A tryptophan on a helix, with a tyrosine and a glutamate each about a turn away, marks the site examined here. The target is a Lin1244/Lin1753-like N-terminal domain-containing protein from Metabacillus bambusae, possibly just one domain of it, and the binder is a 63-residue minibinder. Every structure and outcome below is a model's prediction, untested by experiment.

Target sequence: MAKDAYYFKHDANARNDPKIKSLINKYGIEGYGRFWVVIEMLREAERYKLENKKYIWEALAEQMKIEVKAARQFIKDCTEEFELFSADDHCFYSVSLLKRMTELDEIREKRREAAFKSWEGRS

Starting binder: SPRRSFRDIIPEALDLLQRFRASGGGNSSTIVRRLEALIDEAEEQDDPDAVDFLRIILEHVQS

The predicted pose of the binder on its target:
Amino acid sequence: MAKDAYYFKHDANARNDPKIKSLINKYGIEGYGRFWVVIEMLREAERYKLENKKYIWEALAEQMKIEVKAARQFIKDCTEEFELFSADDHCFYSVSLLKRMTELDEIREKRREAAFKSWEGRS
Amino acid sequence: SPRRSFRDIIPEALDLLQRFRASGGGNSSTIVRRLEALIDEAEEQDDPDAVDFLRIILEHVQS
Repeated sequence: MAKDAYYFKHDANARNDPKIKSLINKYGIEGYGRFWVVIEMLREAERYKLENKKYIWEALAEQMKIEVKAARQFIKDCTEEFELFSADDHCFYSVSLLKRMTELDEIREKRREAAFKSWEGRS
Repeated sequence: SPRRSFRDIIPEALDLLQRFRASGGGNSSTIVRRLEALIDEAEEQDDPDAVDFLRIILEHVQS
């Protein structure tokens, strides 16, 4: 697994994700695009989660360019049928996105601490 | 110039797919070139989610 692993020969494997295939089978490629619109909204949201509130559902519907009822059903299917999201009574989120963003935030925090220490001495 | 985010790439890729379908596949070579350029950009930004998204779109257009 030396330097040959840096060739990034992973493109075929990403196309074979059965959860993504299930989404595309039911909603088409347009649904796949809507899924990524939702992912980008989650990336920008506080704690990378979207709350179960009327104005959030209206924003989701607007961004996906569908009716609110369809947006609710789409998120429900992504959560329960395709298992691409997780949800509780208050919010939904993507476990994989949350993990990645949490790791990135920790790296950023360590970089800020290191930069602050390098400039320590002000008073 | 600033790096393009995945947020900016998504609408362009969906527009390309819509144009591909509207032409009945007649613009496939042009659309494939644009998708490949977006993939290169996403790889330079080290954005694997964007790369995965774009490659699935590309595969659909080329099928």

All swaps are in the binder, and each step is compared with the current lead, the best design so far. At first that is the starting binder, which the model cannot place on the target with confidence.

Step 1 makes R7Y, I56D and E59H. If I had to sum up their predicted effect in a word, it'd be neutral. Position 7 lies in the binder's helix 1, and the other two in helix 3. Neither design has a dependable pose, so there are no contacts to compare. The lead stays.

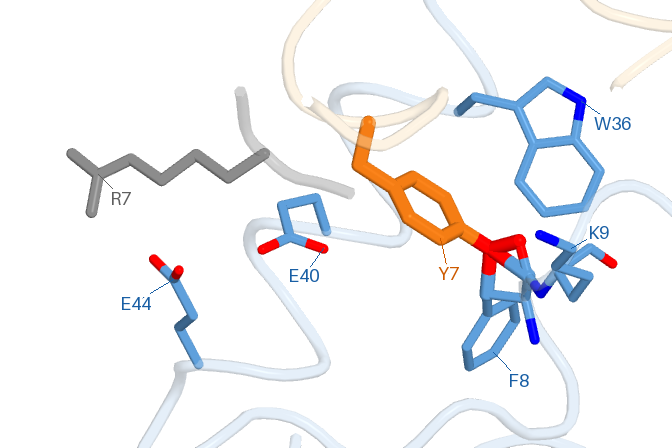
R7Y near target W36, E40 and E44, with the old side chain in gray, the new one in orange and target residues in blue. The close-ups each come from a single predicted structure, whose polar contacts are dashed; the text goes by what most predictions agree on, which may be fewer bonds.

Step 2, F6Y, R7Q and L17E, has an unfavorable computed effect on binding. These helix 1 swaps add a hydroxyl, remove a positive charge and turn a leucine into an acid. With the placement still uncertain, contacts cannot explain the decline. None is kept.

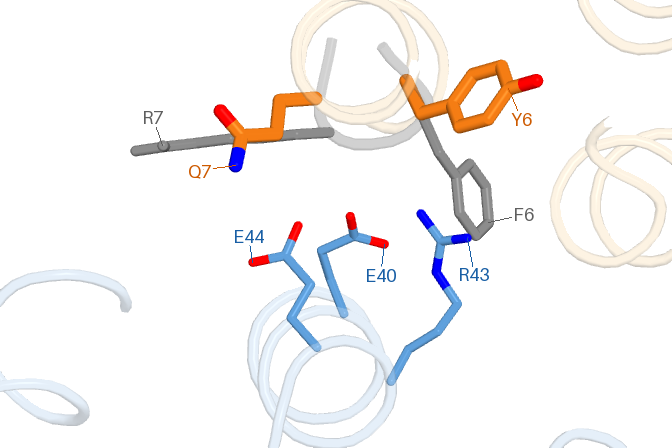
F6Y and R7Q near target E40, R43 and E44, with the old binder laid onto the new pose.

Step 3 pairs F20N in helix 1 with P48E in helix 3. As far as predicted binding goes, the pair is beneficial. A credible pose now appears, although neither new residue keeps contact with the target. Shedding a greasy ring or freeing the backbone from proline may help indirectly, but the two effects cannot be separated. This becomes the current lead.

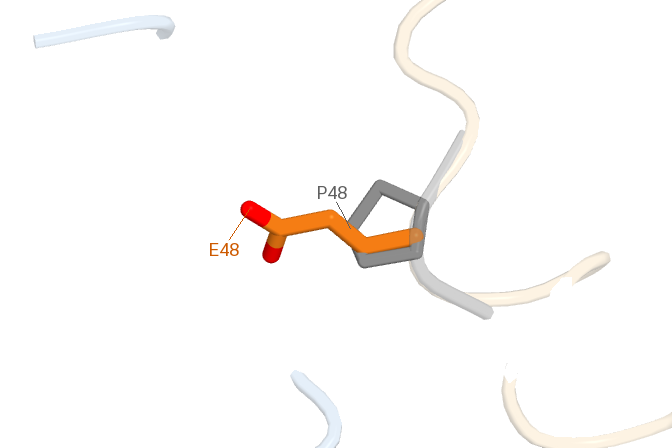
P48E, with the old binder laid onto the new pose and no target residue close enough to draw.

Step 4 is L17V alone. Next to the current lead, this variant is predicted to bind better. Both leucine and valine rest against target I29 from helix 1, and the only new feature, binder D49 approaching target E40, puts two acids together. The contacts do not explain the gain, though the shorter side chain may let the helix settle differently. V17 is carried forward.

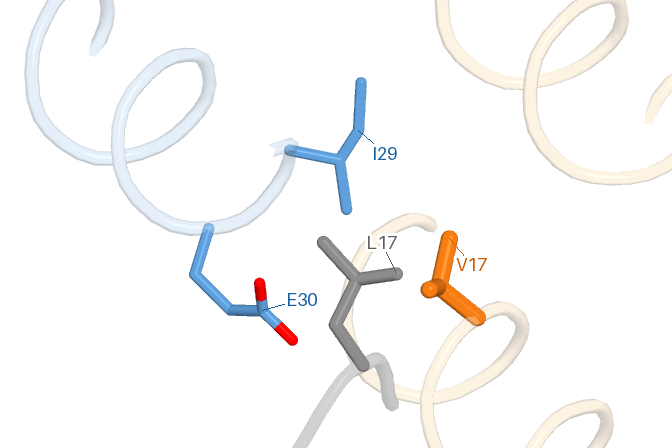
L17V beside target I29 and E30.

Step 5 combines D8E, Q18G, D47N and I56V, and the set is modelled as favorable for binding. Positions 8 and 47 stay clear of the target, while position 18 gives up a faint touch on target E30. In helix 3, V56 nestles against target A14, R15 and Y32 just as isoleucine did. Binder I57 now reaches target Y32, and binder E59 loses its salt bridge to target R15. Closer nonpolar packing may outweigh that loss, but no single swap can take the credit. All four enter the lead.

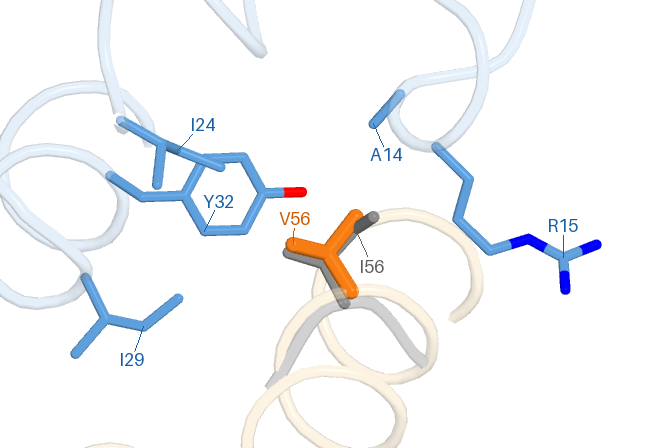
I56V among target A14, R15, I24, I29 and Y32.

Step 6 is F53D, and with it predicted binding weakens sharply. In the lead, this helix 3 phenylalanine lies against target Y32 and W36. With aspartate there, the model can no longer place the binder reliably. A small, charged group is a poor partner for aromatic rings and is costly to bury, which suggests that F53 anchors the interface. It stays.

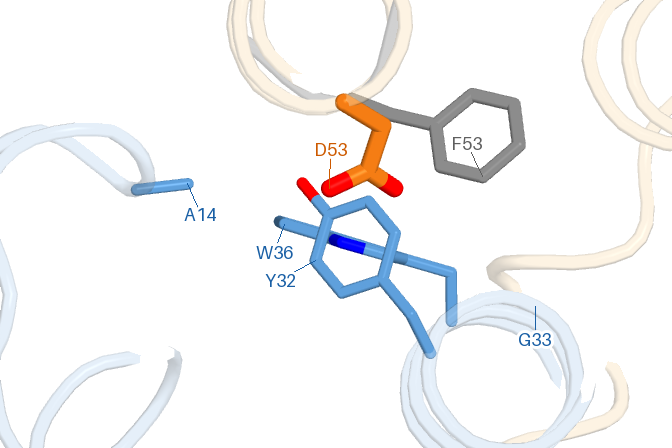
F53D near target A14, Y32, G33 and W36, with the variant laid onto the earlier design's pose.

Step 7 brings E48L and D52E, both in helix 3. In a word, the prediction is neutral. Position 48 loses a glancing contact with target H10. D52 only grazed target N13, A14 and Y32, whereas the longer E52 leans on A14 and hydrogen bonds to its backbone. Meanwhile binder V56 parts from target R15, and binder I57 from target Y32. The gains and losses may cancel, and the lead is unchanged.

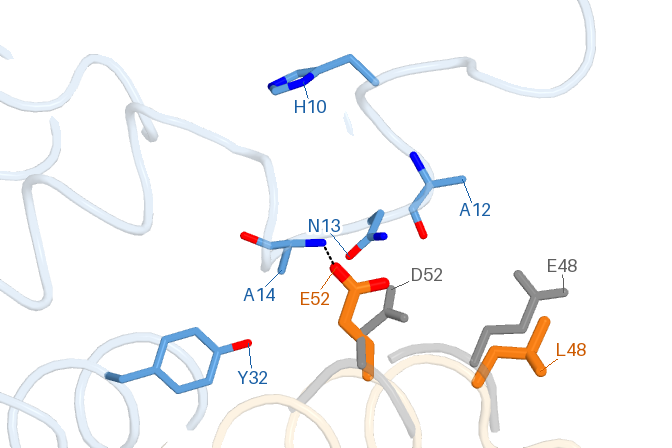
D52E and E48L near target H10, A12, N13, A14 and Y32.

Step 8, R4M, H60Y and S63Q, has a favorable computed effect on binding. Binder positions 4 and 63, in loops at either end of the chain, have no lasting contact before or after. Position 60, in helix 3, sits against target I29 with either ring. Tyrosine's larger face could cover that isoleucine more fully, but the swap is never tried alone. The trio joins the current lead.

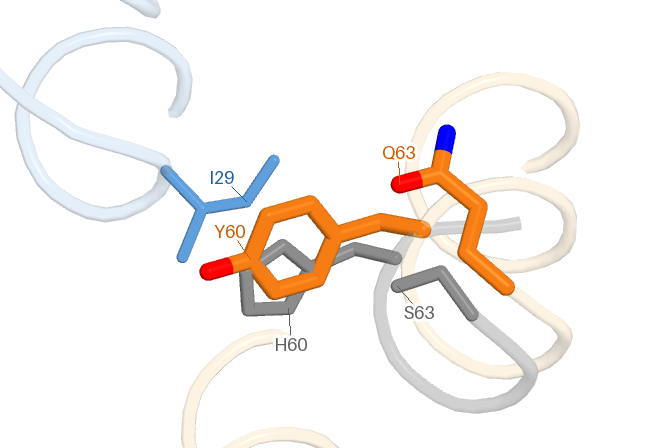
H60Y and S63Q, with target I29.

Step 9 is P11V. As far as binding the target goes, it is predicted to be highly detrimental. The helix 1 proline has no steady contact, and valine merely brushes target K65. However, binder R7 stops lying against target E40. Proline may shape this stretch of helix so that its neighbors meet the target, which would make it important without touching anything. P11 is retained.

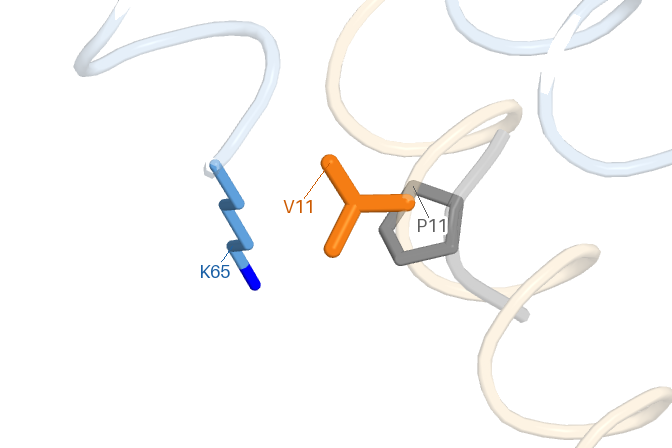
P11V near target K65.

Step 10 makes F6Y, R7V and E48H. Next to the current lead, the variant is expected to bind far worse. F6 lies against target W36 and E40, while Y6 keeps only E40. R7 runs along target E40, forms a salt bridge with target E44 and hydrogen bonds to target Q63, all of which valine loses. Position 48 drops its light touch on target H10. Elsewhere, binder F53 gains target G33 and binder V56 loses target R15. The helix 1 losses are the likeliest cause, and the set is discarded.

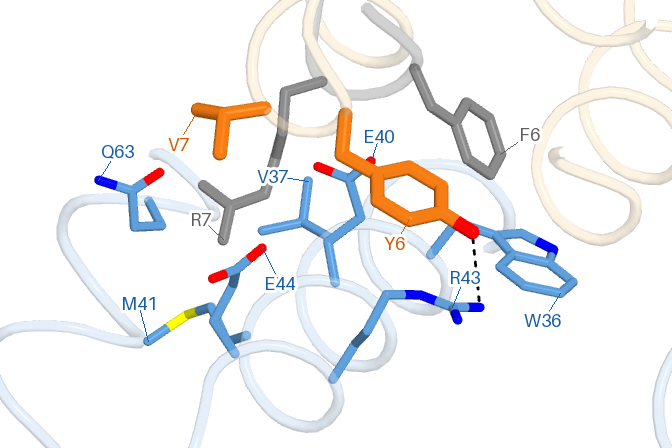
F6Y and R7V facing target W36, E40, E44 and Q63.

Step 11 bundles R7N, L14Y, E48Q and Y60N, and is modelled as strongly unfavorable for binding. N7 keeps only a hydrogen bond to target E44. In helix 1, L14 skimmed target I29, E30 and G33, whereas Y14 presses on them and hydrogen bonds to the backbone of I29 and G33. Q48 meets target K9, and N60 still touches target I29. Binder I10 loses target G33, perhaps displaced by the bulky tyrosine. The new contacts apparently do not repay what is lost, and nothing is kept.

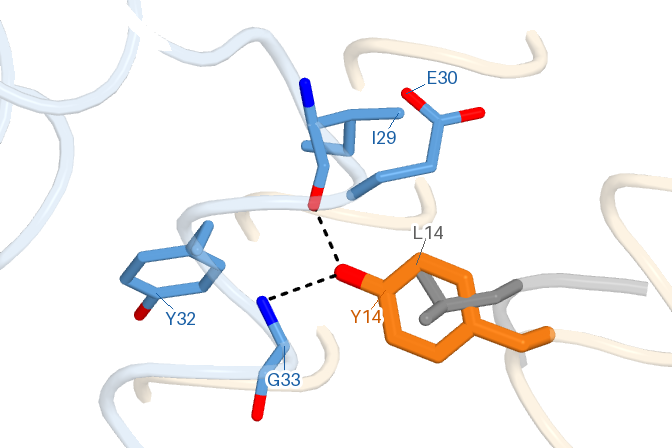
L14Y beside target I29, E30, Y32 and G33.

Step 12 is Q45D with I57V, and predicted binding weakens. Position 45, in helix 2, stays off the target either way. I57 spans target I29 and Y32, but valine, one carbon shorter, reaches only I29. That lost reach is a plausible cause, although the added acid may also matter. The lead stands.

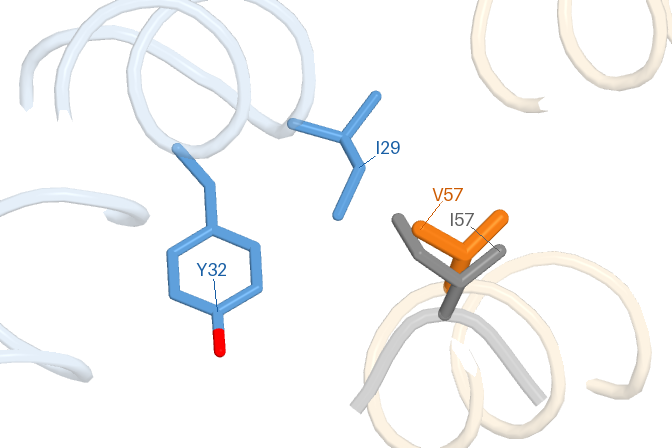
I57V beside target I29 and Y32.

Step 13 tries R7Y, D52S and E59S. My one-word summary of the prediction is worse. Y7 spreads across target E40, M41, E44 and Q63, hydrogen bonding to E44 and the backbone of M41, but it cannot form a salt bridge. The serines touch only lightly, as the acids did: S52 around target A14 and Y32, and S59 at target R15. Charge at position 7 may be worth more than breadth of contact, though the serines could share the blame. The swaps are dropped.

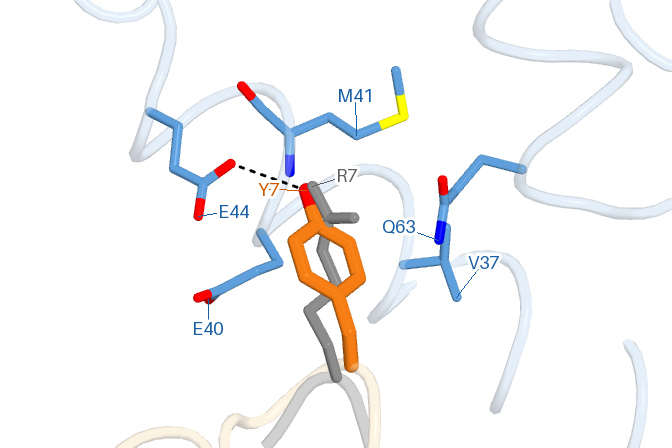
R7Y among target V37, E40, M41, E44 and Q63.

Step 14, R7A, D49Y, R55M and I57V, has a very unfavorable computed effect on binding. A7 loses all of arginine's contacts. In helix 3, D49 rests on target W36 and forms salt bridges with target R43 and R100, despite sitting near target E40. Y49 trades those bridges for packing against target F8, H10 and W36. M55 removes a like-charge pairing with target R15, and V57 again misses target Y32. Binder V17 and F53 pick up target I29 and G33 respectively, but the lost salt bridges probably weigh more. The lead is unchanged.

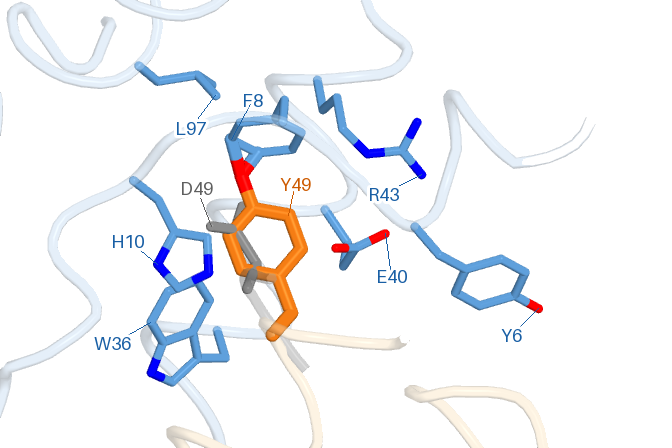
D49Y among target F8, H10, W36, E40 and R43.

Step 15 pairs V56I with I57A. For binding the target, the pair is predicted to be severely detrimental. I56 gains target I29 and loses target A14, while A57 lets go of both target I29 and Y32. Binder I10 also leaves target W36, although binder F53 gains target G33 and binder D49 moves away from target E40. Extra bulk at 56 does not seem to fill the gap at 57. Neither swap is kept.

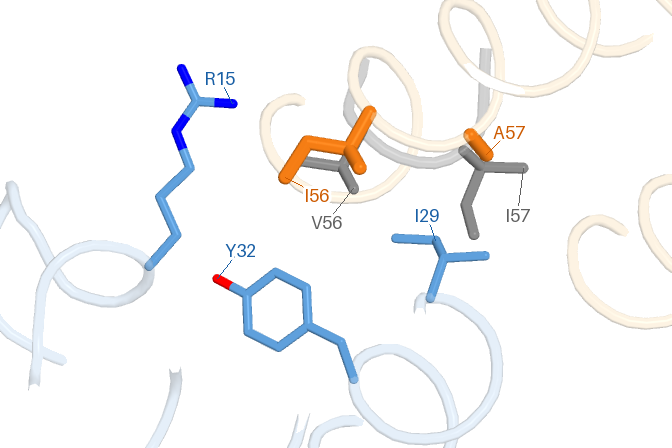
V56I and I57A near target R15, I29 and Y32, with the old binder laid onto the new pose.

Step 16 makes D49S and R55A. Against the current lead, the variant is expected to bind much worse. S49 still touches target W36 but loses the salt bridges to target R43 and R100, and A55 makes no contact. The swaps relieve like-charge pairings with target E40 and R15, so the decline suggests that the bridges matter more than those repulsions. Both are set aside.

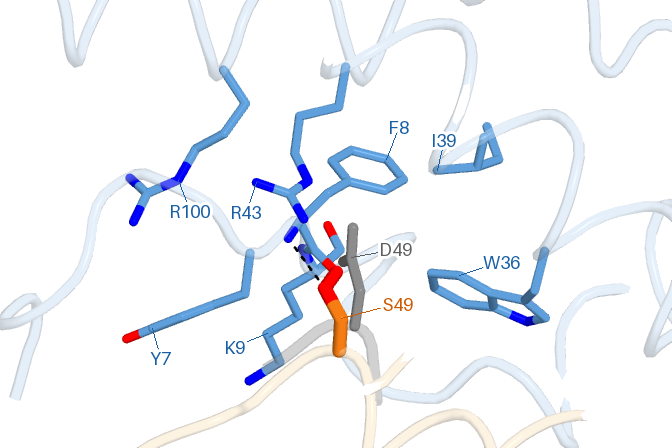
D49S near target W36, R43 and R100.

The best design overall is the lead from step 8, carrying R4M, D8E, L17V, Q18G, F20N, D47N, P48E, I56V, H60Y and S63Q. It has a confidently modelled interface and is predicted to bind far better than the start.

Final binder: SPRMSFREIIPEALDLVGRNRASGGGNSSTIVRRLEALIDEAEEQDNEDAVDFLRVILEYVQQ

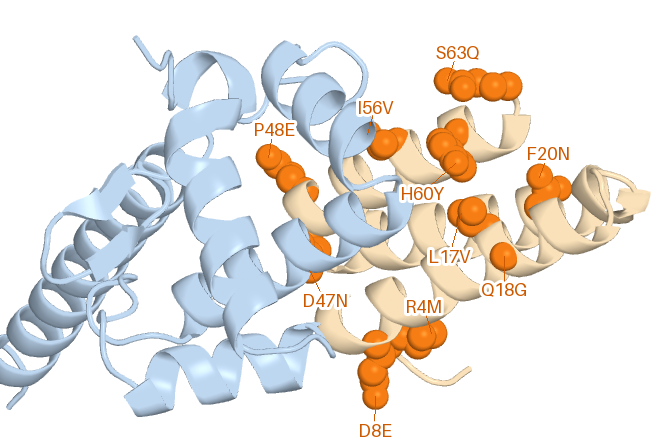
The final complex, with the target in pale blue, the binder in pale orange and side chains that differ from the start as orange spheres.

For this target, the predictions favor a nonpolar core supplied by helices 1 and 3. Binder F53 gives an aromatic face to target Y32 and W36, and has the clearest single-swap support among the contact residues. Binder F6 and I10 also cover W36. Position 57 appears to need isoleucine's reach to span target I29 and Y32, flanked by a compact valine at 56 and a ring at 60. Valine is preferred over leucine at binder position 17.

Around that core, the predictions favor complementary charges: binder R7 for target E44, binder D49 for target R43 and R100, and binder R21 for target E30. The evidence for R7 and D49 comes from combined swaps, and R21 is never varied. The changes to avoid are an acid at 53, a shorter side chain at 57, valine in place of the proline at 11, and giving up the salt bridges at 7 or 49, even for broader packing or relief from a nearby like charge.